The target is a GNAT family protein from the Terrabacteria group.

Target sequence: MEQFKNMKIETLSQHNAEAIANDWHYEGVYSFYDMTEDPEDFEEIISPDLRGDRYFQVVNDDELTGYFCIEPLSARKAEIGLGLKPNLTGQGLGLSFLKLIEHFVLQHQKYQTLVLSVVAFNERAIKVYIKAGYVKVGTEMVASNNSEYEFILMEKNVSRQVDEMNH

Starting minibinder sequence: VSNVPPGSITPELAEELARAVREDNLPDMYEALEPIRHERGFKELRRGAVAIELSTDPAERARLRQELLRMIDVAARPAEAR

Folding the sequences together gives this model.
């Protein structure tokens, strides 16, 4: 169960961006996260200019396993978007995946607080975020795909956790 | 380089943000960004302010301020008329 023992994190390639945008499809209610169902997210990931250098791929033994993006909110706070490859979801890998992202941010970025926004029906992800130490700080209604969905905003202060470890 | 569409902010809001950038006043930059949070180009302008805040080299910071001012000017430019 060491899915990430030979992992690499690198800037998202155009080839993998196209694969995620066109070919990643989730089961049941999780199809909410399909990029083909969200034209704005689709356009952002597929266009090199809109995607910039804020998107990253996680590759394990040359196999694309997941992606994440970092959206700066301030010099000390960023919002994280993330996704595991569809066939890897539901296998208990979410916490390990999130920890990889947090370590990347601590090593390569200056953000001290990470924000996650998760649709309220995604109980699976919410449980992972709680286990990882994120706390709910609010909710908002977001228009998506001609509907409105409740999103839960969750935060974690990753620099304070490092300071406590050095105590 | 810049993905900020012309006509995406009013000249008044553009001037508030531009003044904060010229003054190198980070709190005023973030405050000027709040009223435009729903406009096209907001994320690009916010990224510009964050880049300025993260910079520690005065020459780089000055260049970043000039770049953000150019983006603001584009954002305030009238959309092409036909």
């Amino acid at each position: 169960m060491e899915q990430f023992k030979n992992m690499k994190i690198e800037t998202l390639s155009q080839h993998n961006a196209e694969a995620i945008a066109n070919d990643w499809h989730y089961e049941g209610v999780y199809s909410f996260y399909d990029m083909t169902e969200d034209p704005e997210d689709f356009e952002e990931i597929i266009s090199p200019d809109l995607r910039g250098d804020r998107y990253f791929q996680v590759v394990n033994d040359d196999e694309l396993t997941g992606y994440f993006c970092i959206e700066p909110l301030s010099a000390r706070k960023a919002e994280i978007g993330l996704g595991l490859k569809p066939n890897l979801t539901g296998q208990g890998l979410g916490l390990s995946f999130l920890k990889l992202i947090e370590h990347f941010v601590l090593q390569h970025q200056k953000y001290q607080t990470l924000v996650l926004s998760v649709v309220a029906f995604n109980e699976r992800a919410i449980k992972v975020y709680i286990k990882a130490g994120y706390v709910k700080v609010g909710t908002e209604m977001v228009a998506s795909n001609n509907s409105e969905y409740e999103f839960i905003l969750m935060e974690k202060n990753v620099s304070r956790q490092v300071d406590e470890m050095n105590h | 380089v810049s993905n900020v569409p012309p006509g995406s902010i009013t000249p008044e809001l553009a001037e508030e943000l531009a003044r904060a950038v010229r003054e190198d006043n980070l709190p005023d930059m973030y405050e000027a960004l709040e009223p435009i949070r729903h406009e096209r180009g907001f994320k690009e302008l916010r990224r510009g302010a964050v880049a300025i805040e993260l910079s520690t080299d005065p020459a780089e910071r000055a260049r970043l301020r000039q770049e953000l001012l150019r983006m603001i000017d584009v954002a305030a430019r009238p959309a092409e008329a036909r």

All structures and effects described here are computed predictions, and none has been confirmed by experiment.

## Round 1: Y30K, K43H and R47Q

Problem: Binder Y30 grazes target L73, S74 and A75, and binder K43 grazes target E44 and E71. Binder R47 forms a salt bridge with target E71 and rests against P72 and the like-charged R54. What do Y30K, K43H and R47Q do together?

Solution: Predicted binding is far weaker, and the starting design remains the running best. The variant has no reliable placement on the target, so the loss cannot be traced to any one substitution.

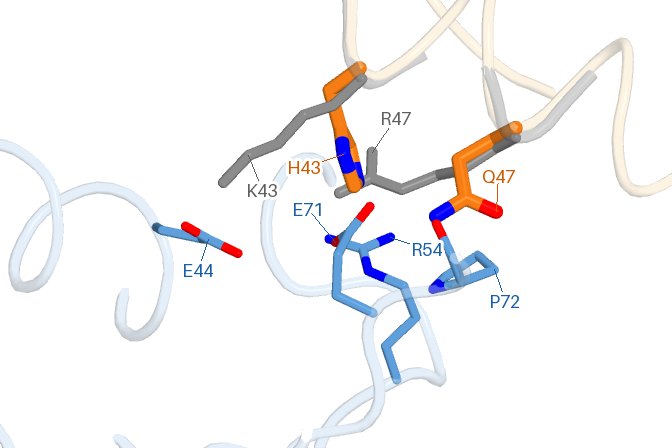
R47Q and K43H, laid onto the starting pose near target E44, R54, E71 and P72, with old side chains gray, new ones orange and target residues blue. Dashes in these pictures mark polar contacts in a single prediction; some don't hold up in repeat predictions, and the text doesn't count them.

## Round 2: F42R

Problem: F42, on the binder's third helix, makes no lasting contact with the target. Does F42R matter?

Solution: It is predicted to improve binding and joins the running best. R42 also stays clear of the target, but nearby contacts shift. Binder R40 settles against target L50, and binder E39 approaches the like-charged target E40. Meanwhile, binder R46 loses a salt bridge to target E71, and binder R47 loses contact with P72. The benefit may be indirect, though these mixed changes do not explain it.

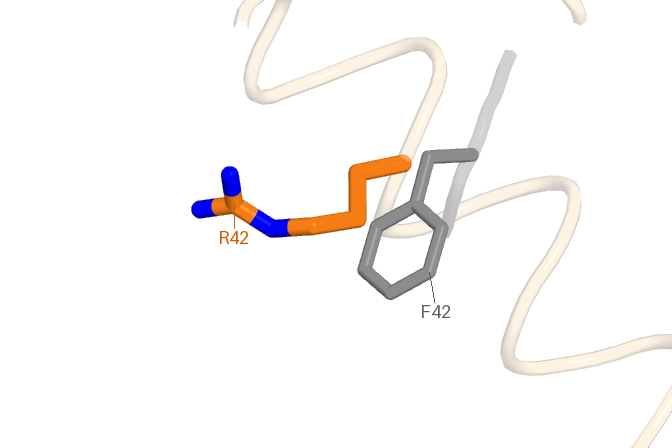
F42R, with no target residue close enough to be drawn.

## Round 3: R40N

Problem: Binder R40 pairs with target E43 and leans on target L50. What happens with R40N?

Solution: The variant is predicted to bind more weakly and is dropped. N40 holds no consistent contact, and binder N3 also comes away from target L50. Arginine probably suits this spot because its long stem can cover a leucine while its charged tip reaches a glutamate. Asparagine is short and neutral.

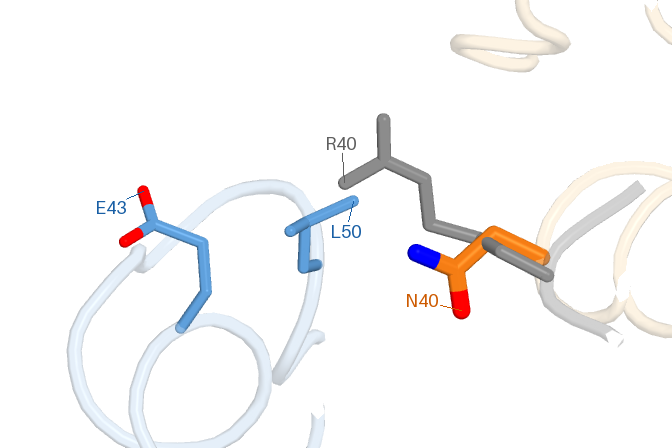
R40N with target E43 and L50.

## Round 4: L54A

Problem: Binder L54, further along helix 3, sits against target A75. How does L54A fare?

Solution: Predicted binding is stronger, and A54 is carried forward. The alanine only brushes A75, so added contact cannot explain the gain. A smaller side chain may let the helix settle more comfortably beside this target loop.

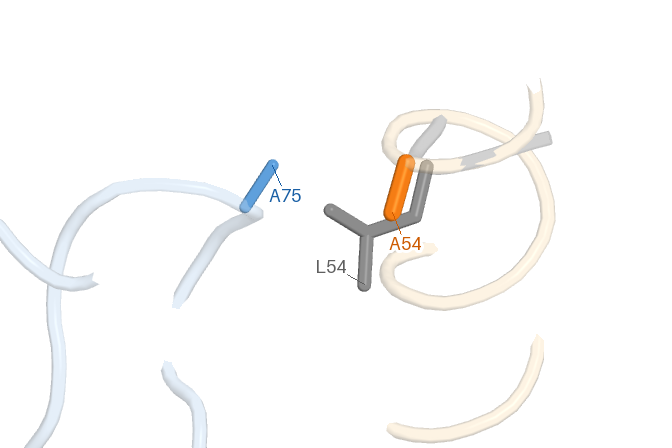
L54A with target A75.

## Round 5: K43N

Problem: In the running best, binder K43 makes a salt bridge to target E44 and lies against target E71. What is the effect of K43N?

Solution: Predicted binding is essentially unchanged, so K43 stays. Asparagine keeps the E71 contact and gives up the salt bridge, which suggests that this charge pair adds little overall.

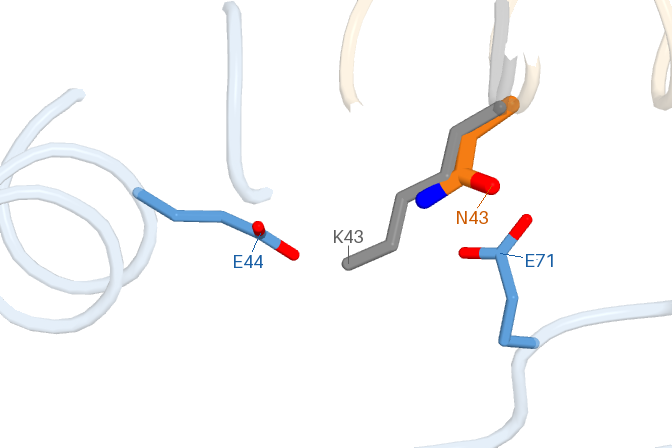
K43N with target E44 and E71.

## Round 6: E39R, K43N and E44M

Problem: Binder E39 sits near the like-charged target E40, binder K43 touches target E44 and E71, and the binder's own E44 has no regular partner on the target. What comes of combining E39R, K43N and E44M?

Solution: The combination is predicted to bind more tightly, and all three substitutions enter the running best. R39 forms salt bridges with target E40 and D41, N43 stays against E71, and M44 remains off the interface. Binder R40 gains a hydrogen bond to the backbone of target E40, while binder N3 lets go of target D49 and L50. Turning repulsion into attraction at position 39 is a plausible contributor, but this round cannot divide the credit.

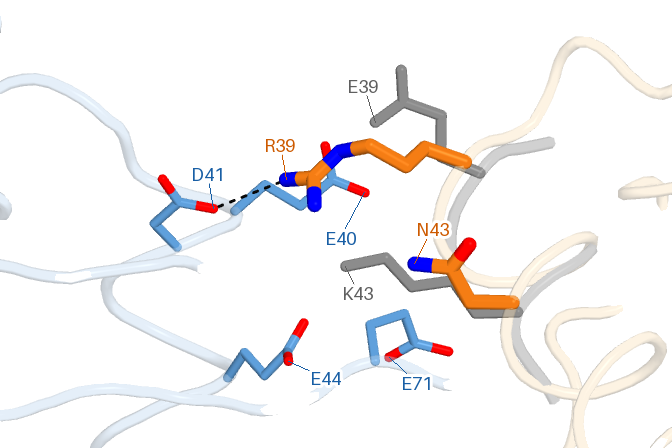
K43N and E39R with target E40, D41, E44 and E71.

## Round 7: N43K

Problem: Binder N43 rests against target E71. What does N43K, a return to the original residue, do in this new setting?

Solution: It is predicted to impair binding, so N43 stays. Lysine restores the salt bridge to target E44 and keeps the E71 contact, so the contacts do not account for the loss. Because the two residues were about equal in round 5, the preference for asparagine seems to depend on the changes at binder positions 39 and 44.

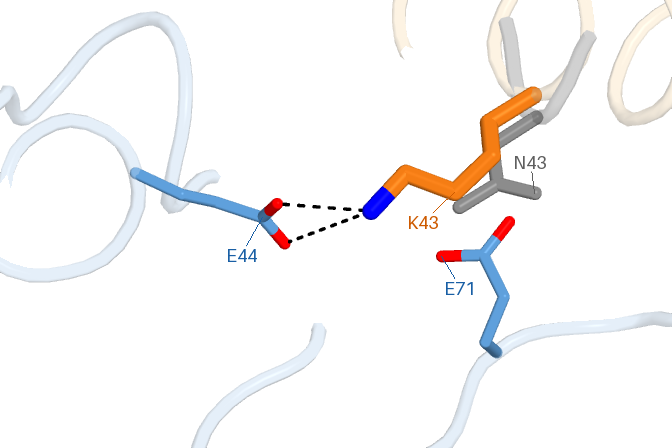
N43K with target E44 and E71.

## Round 8: S2H

Problem: S2, in the binder's N-terminal loop, skims target D49. Does S2H make a difference?

Solution: Predicted binding holds about level, and the running best keeps S2. The larger histidine makes fuller contact with D49, but touching the target from this loop apparently brings little benefit.

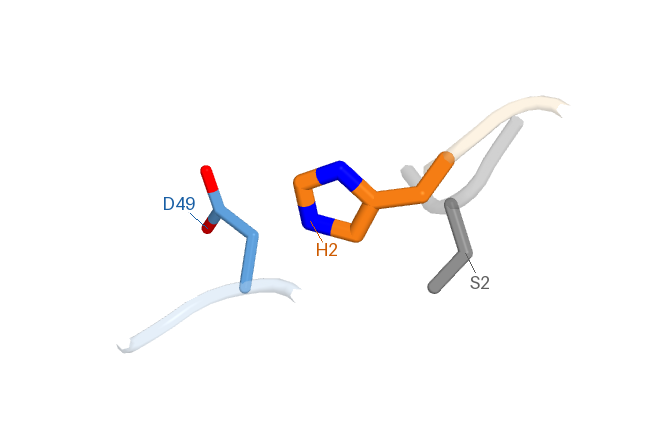
S2H with target D49.

## Round 9: R39H, V50N and E53V

Problem: Binder R39 pairs with target E40 and D41, and binder V50 nestles against target P72 and S74. Binder E53 lies against target A75 and hydrogen-bonds to its backbone. How do R39H, V50N and E53V fare together?

Solution: They are predicted to impair binding severely and are discarded. No dependable binding arrangement emerges. The set removes a positive charge, makes a nonpolar contact polar and takes away a hydrogen-bonding side chain, and any of these could contribute.

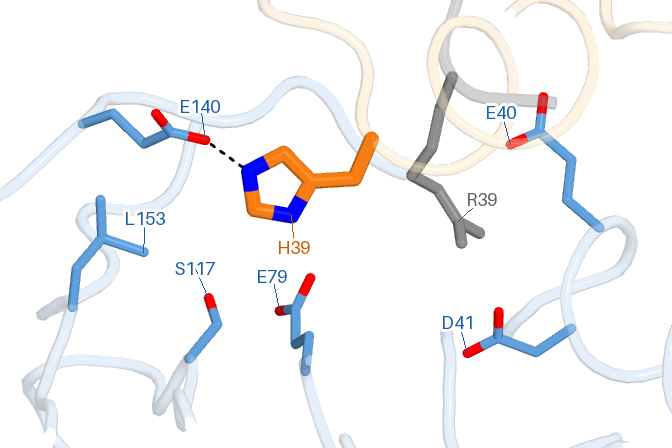
R39H with surrounding target residues, including E40 and D41.

## Round 10: R39Q, R40Q and E53S

Problem: Binder R39 and R40 form salt bridges with target E40, D41 and E43. R40 also touches target L50 and bonds to the E40 backbone, while binder E53 bonds to the backbone of target A75. What follows from R39Q, R40Q and E53S?

Solution: This variant is predicted to bind much more weakly and is set aside. Q39 only grazes E40, Q40 keeps just the L50 contact, and S53 hardly reaches A75. Polar interactions disappear at both ends of the binding helix, which probably explains the drop, although the individual costs are unknown.

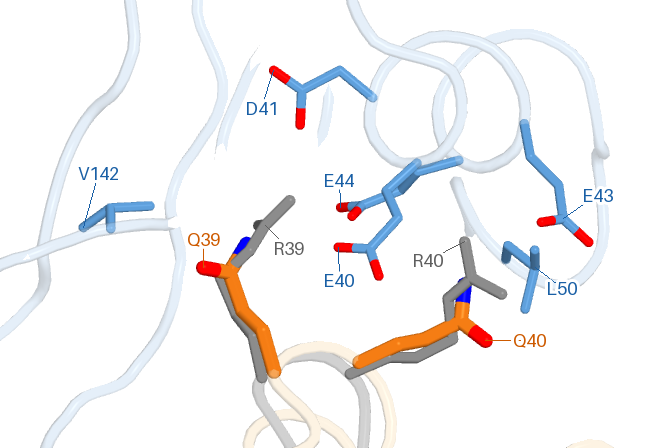
R40Q and R39Q with target residues including E40, D41, E43 and L50.

## Round 11: R46V

Problem: Binder R46 hydrogen-bonds to the backbone of target P72 and lies along L73. What does R46V do?

Solution: Predicted binding is much weaker, and R46 is retained. Valine still touches L73, but its side chain cannot donate a hydrogen bond. The bond to this target strand is probably an important anchor, though valine's poor fit in helices may add to the cost.

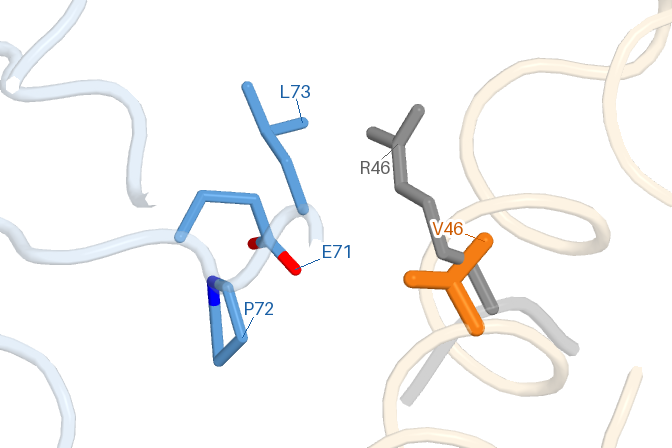
R46V with target E71, P72 and L73.

## Round 12: S2R

Problem: Binder S2 makes only glancing contact with the acidic target D49. How does S2R compare?

Solution: There is no appreciable change in predicted binding, so S2 remains. Despite its complementary charge, arginine forms no persistent contact. The binder's terminus may be too mobile to hold a salt bridge in place.

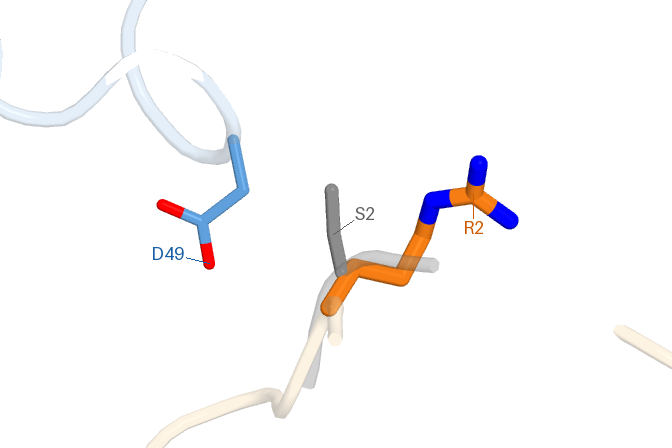
S2R with target D49.

## Round 13: Y30L

Problem: Y30, on the binder's second helix, now rests against target S74. What is the result of Y30L?

Solution: The substitution is predicted to impair binding sharply and is not kept. Leucine loses S74 and only brushes target L73. Tyrosine's long, flat side chain probably spans a gap that leucine cannot, and it may also help brace the binder's helices.

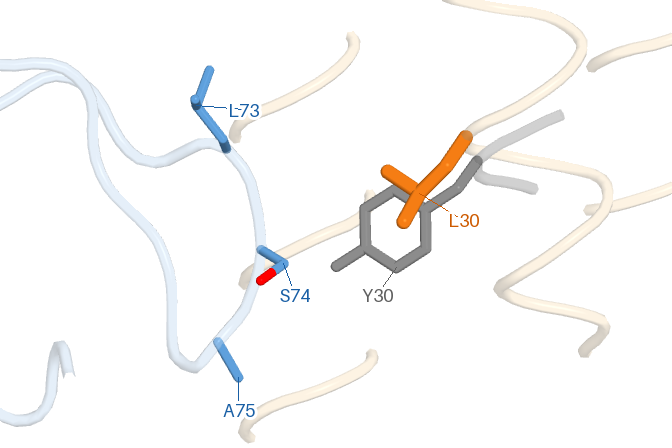
Y30L with target L73, S74 and A75.

## Round 14: Y30L, N43H and R47E

Problem: Binder Y30 touches target S74, and binder N43 touches target E71. Binder R47 pairs with E71 while lying against target P72 and R54. What happens when Y30L, N43H and R47E are combined?

Solution: Predicted binding is far weaker, and the running best stands. The variant cannot be placed on the target with confidence. Y30L is already costly alone, so the other substitutions are hard to judge. A glutamate at position 47 could complement target R54, but it might also be repelled by E71.

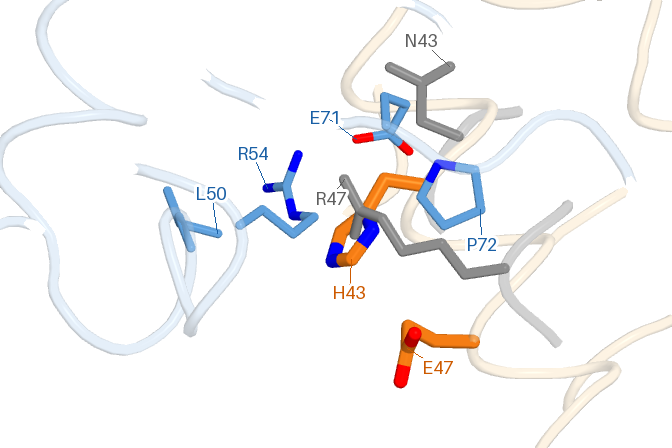
N43H and R47E with target L50, R54, E71 and P72.

## Round 15: R39K

Problem: Binder R39 forms salt bridges with target E40 and D41. What does R39K, which keeps the positive charge, do here?

Solution: The variant is predicted to bind about equally well, and R39 stays. Lysine loses the salt bridges and only skims D41. This suggests that the exact pairings are dispensable, and that a positive charge near this acidic patch may be enough.

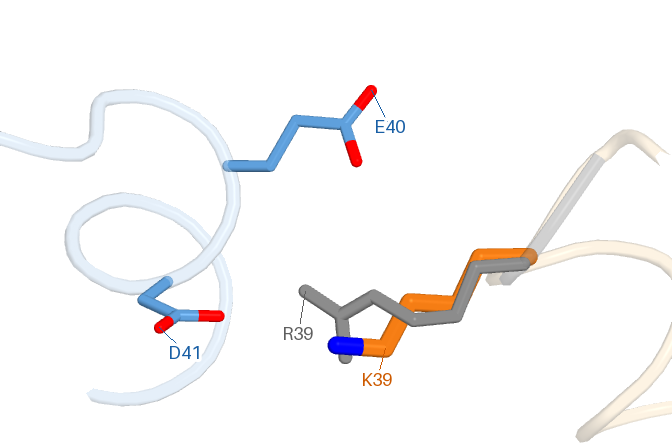
R39K with target E40 and D41.

## Round 16: R47L

Problem: Binder R47 lies against target P72 and sits between opposite charges, the target's E71 and R54. How does the uncharged replacement R47L perform?

Solution: It is predicted to bind far more weakly, so the arginine is kept. Leucine holds on to P72 but loses R54 and the E71 salt bridge. Binder R46 picks up a salt bridge to E71, while binder R40 loses its hydrogen bond to the backbone of target E40. Arginine's reach and pairing with E71 seem to outweigh any repulsion from R54.

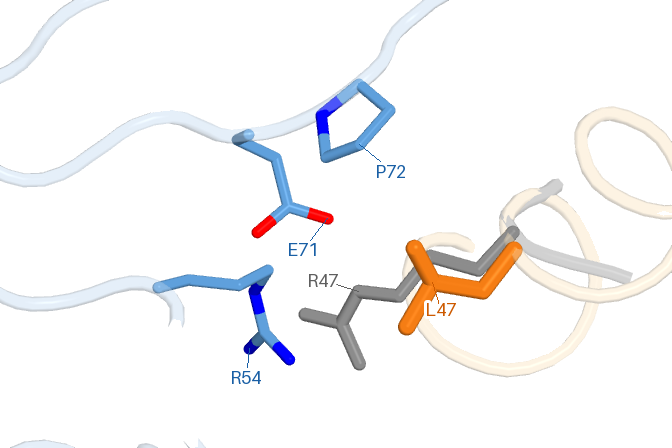
R47L with target R54, E71 and P72.

## Round 17: N43Y

Problem: Binder N43 sits against target E71, about one helical turn from binder R46 and R47. What is the effect of N43Y?

Solution: Predicted binding falls steeply, and N43 is retained. No trustworthy complex is predicted, leaving no new contacts to inspect. One possibility is that a rigid aromatic ring crowds a space that can accept a small asparagine or a flexible lysine.

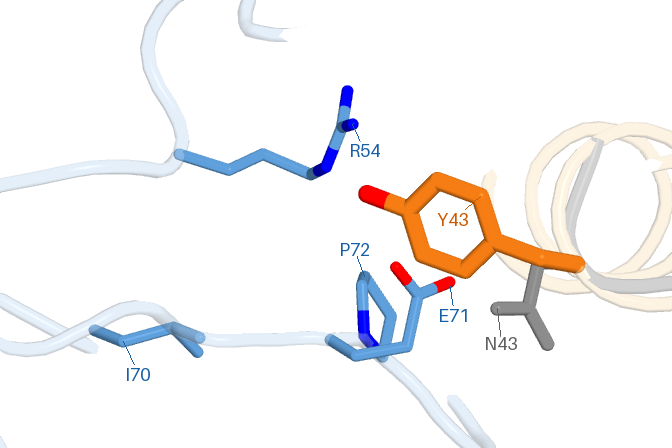
N43Y, laid onto the running best's pose, with target R54, I70, E71 and P72.

## Round 18: S2A, Y30E and R46K

Problem: Binder S2 grazes target D49, and binder Y30 rests against target S74. Binder R46 touches target L73 and bonds to the P72 backbone. What do S2A, Y30E and R46K do together?

Solution: They are predicted to impair binding greatly, and none is carried forward. A2 and E30 make no lasting target contact, and K46 keeps L73 but loses the hydrogen bond. Given the earlier single substitutions, positions 30 and 46 are likelier causes than position 2, though their shares cannot be separated.

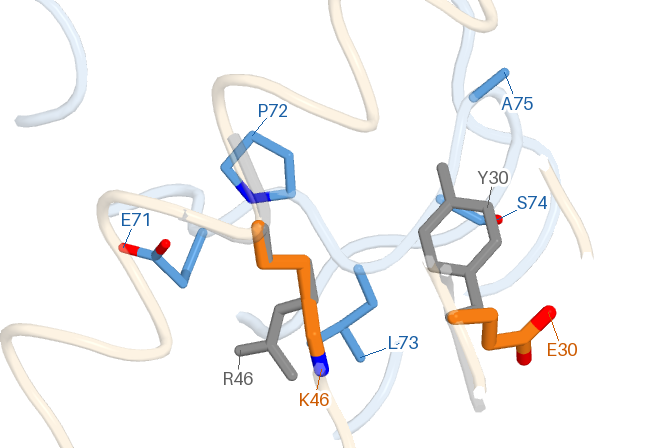
R46K and Y30E with target E71, P72, L73, S74 and A75.

## What the target wants from a binder

The best design overall comes from round 6 and carries E39R, F42R, K43N, E44M and L54A. It is predicted to bind far more tightly than the starting design, with a confidently modelled interface.

Final sequence: VSNVPPGSITPELAEELARAVREDNLPDMYEALEPIRHRRGRNMLRRGAVAIEASTDPAERARLRQELLRMIDVAARPAEAR

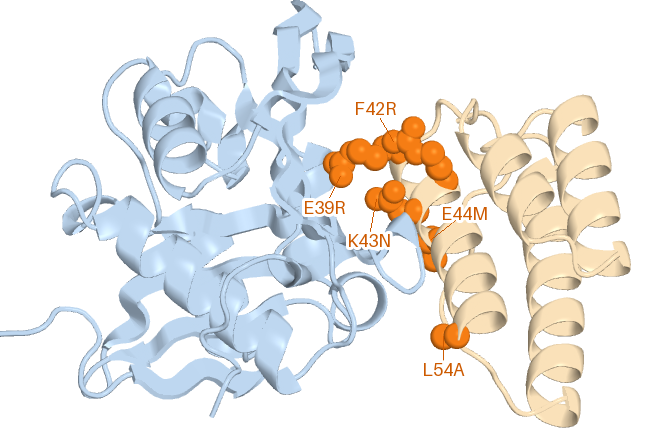
The whole final complex, with the target pale blue, the binder pale orange and side chains that differ from the start shown as orange spheres.

The predictions favor a helix that runs from the target's acidic patch at E40, D41 and E43 along its E71 to A75 stretch. At the acidic end, they favor positive side chains: arginine or lysine at binder position 39, and arginine at 40, where it also covers target L50.

Along the target strand, they favor binder R46 for its hydrogen bond to the P72 backbone, R47 for its salt bridge to E71, and Y30 against S74. Replacing any of these alone with an aliphatic residue greatly weakens predicted binding. Binder V50 and E53 complete the interface with a nonpolar contact and a backbone hydrogen bond, but they were changed only in combinations, so their importance is less certain.

Compact side chains are preferred at binder positions 43 and 54, namely asparagine and alanine. Arginine is preferred over phenylalanine at 42 despite making no direct contact, and position 2 offers little to gain. The predictions argue against tyrosine at 43, against shortening the arginines at 40, 46 and 47, and against assuming that an extra salt bridge or a fuller contact makes a better design.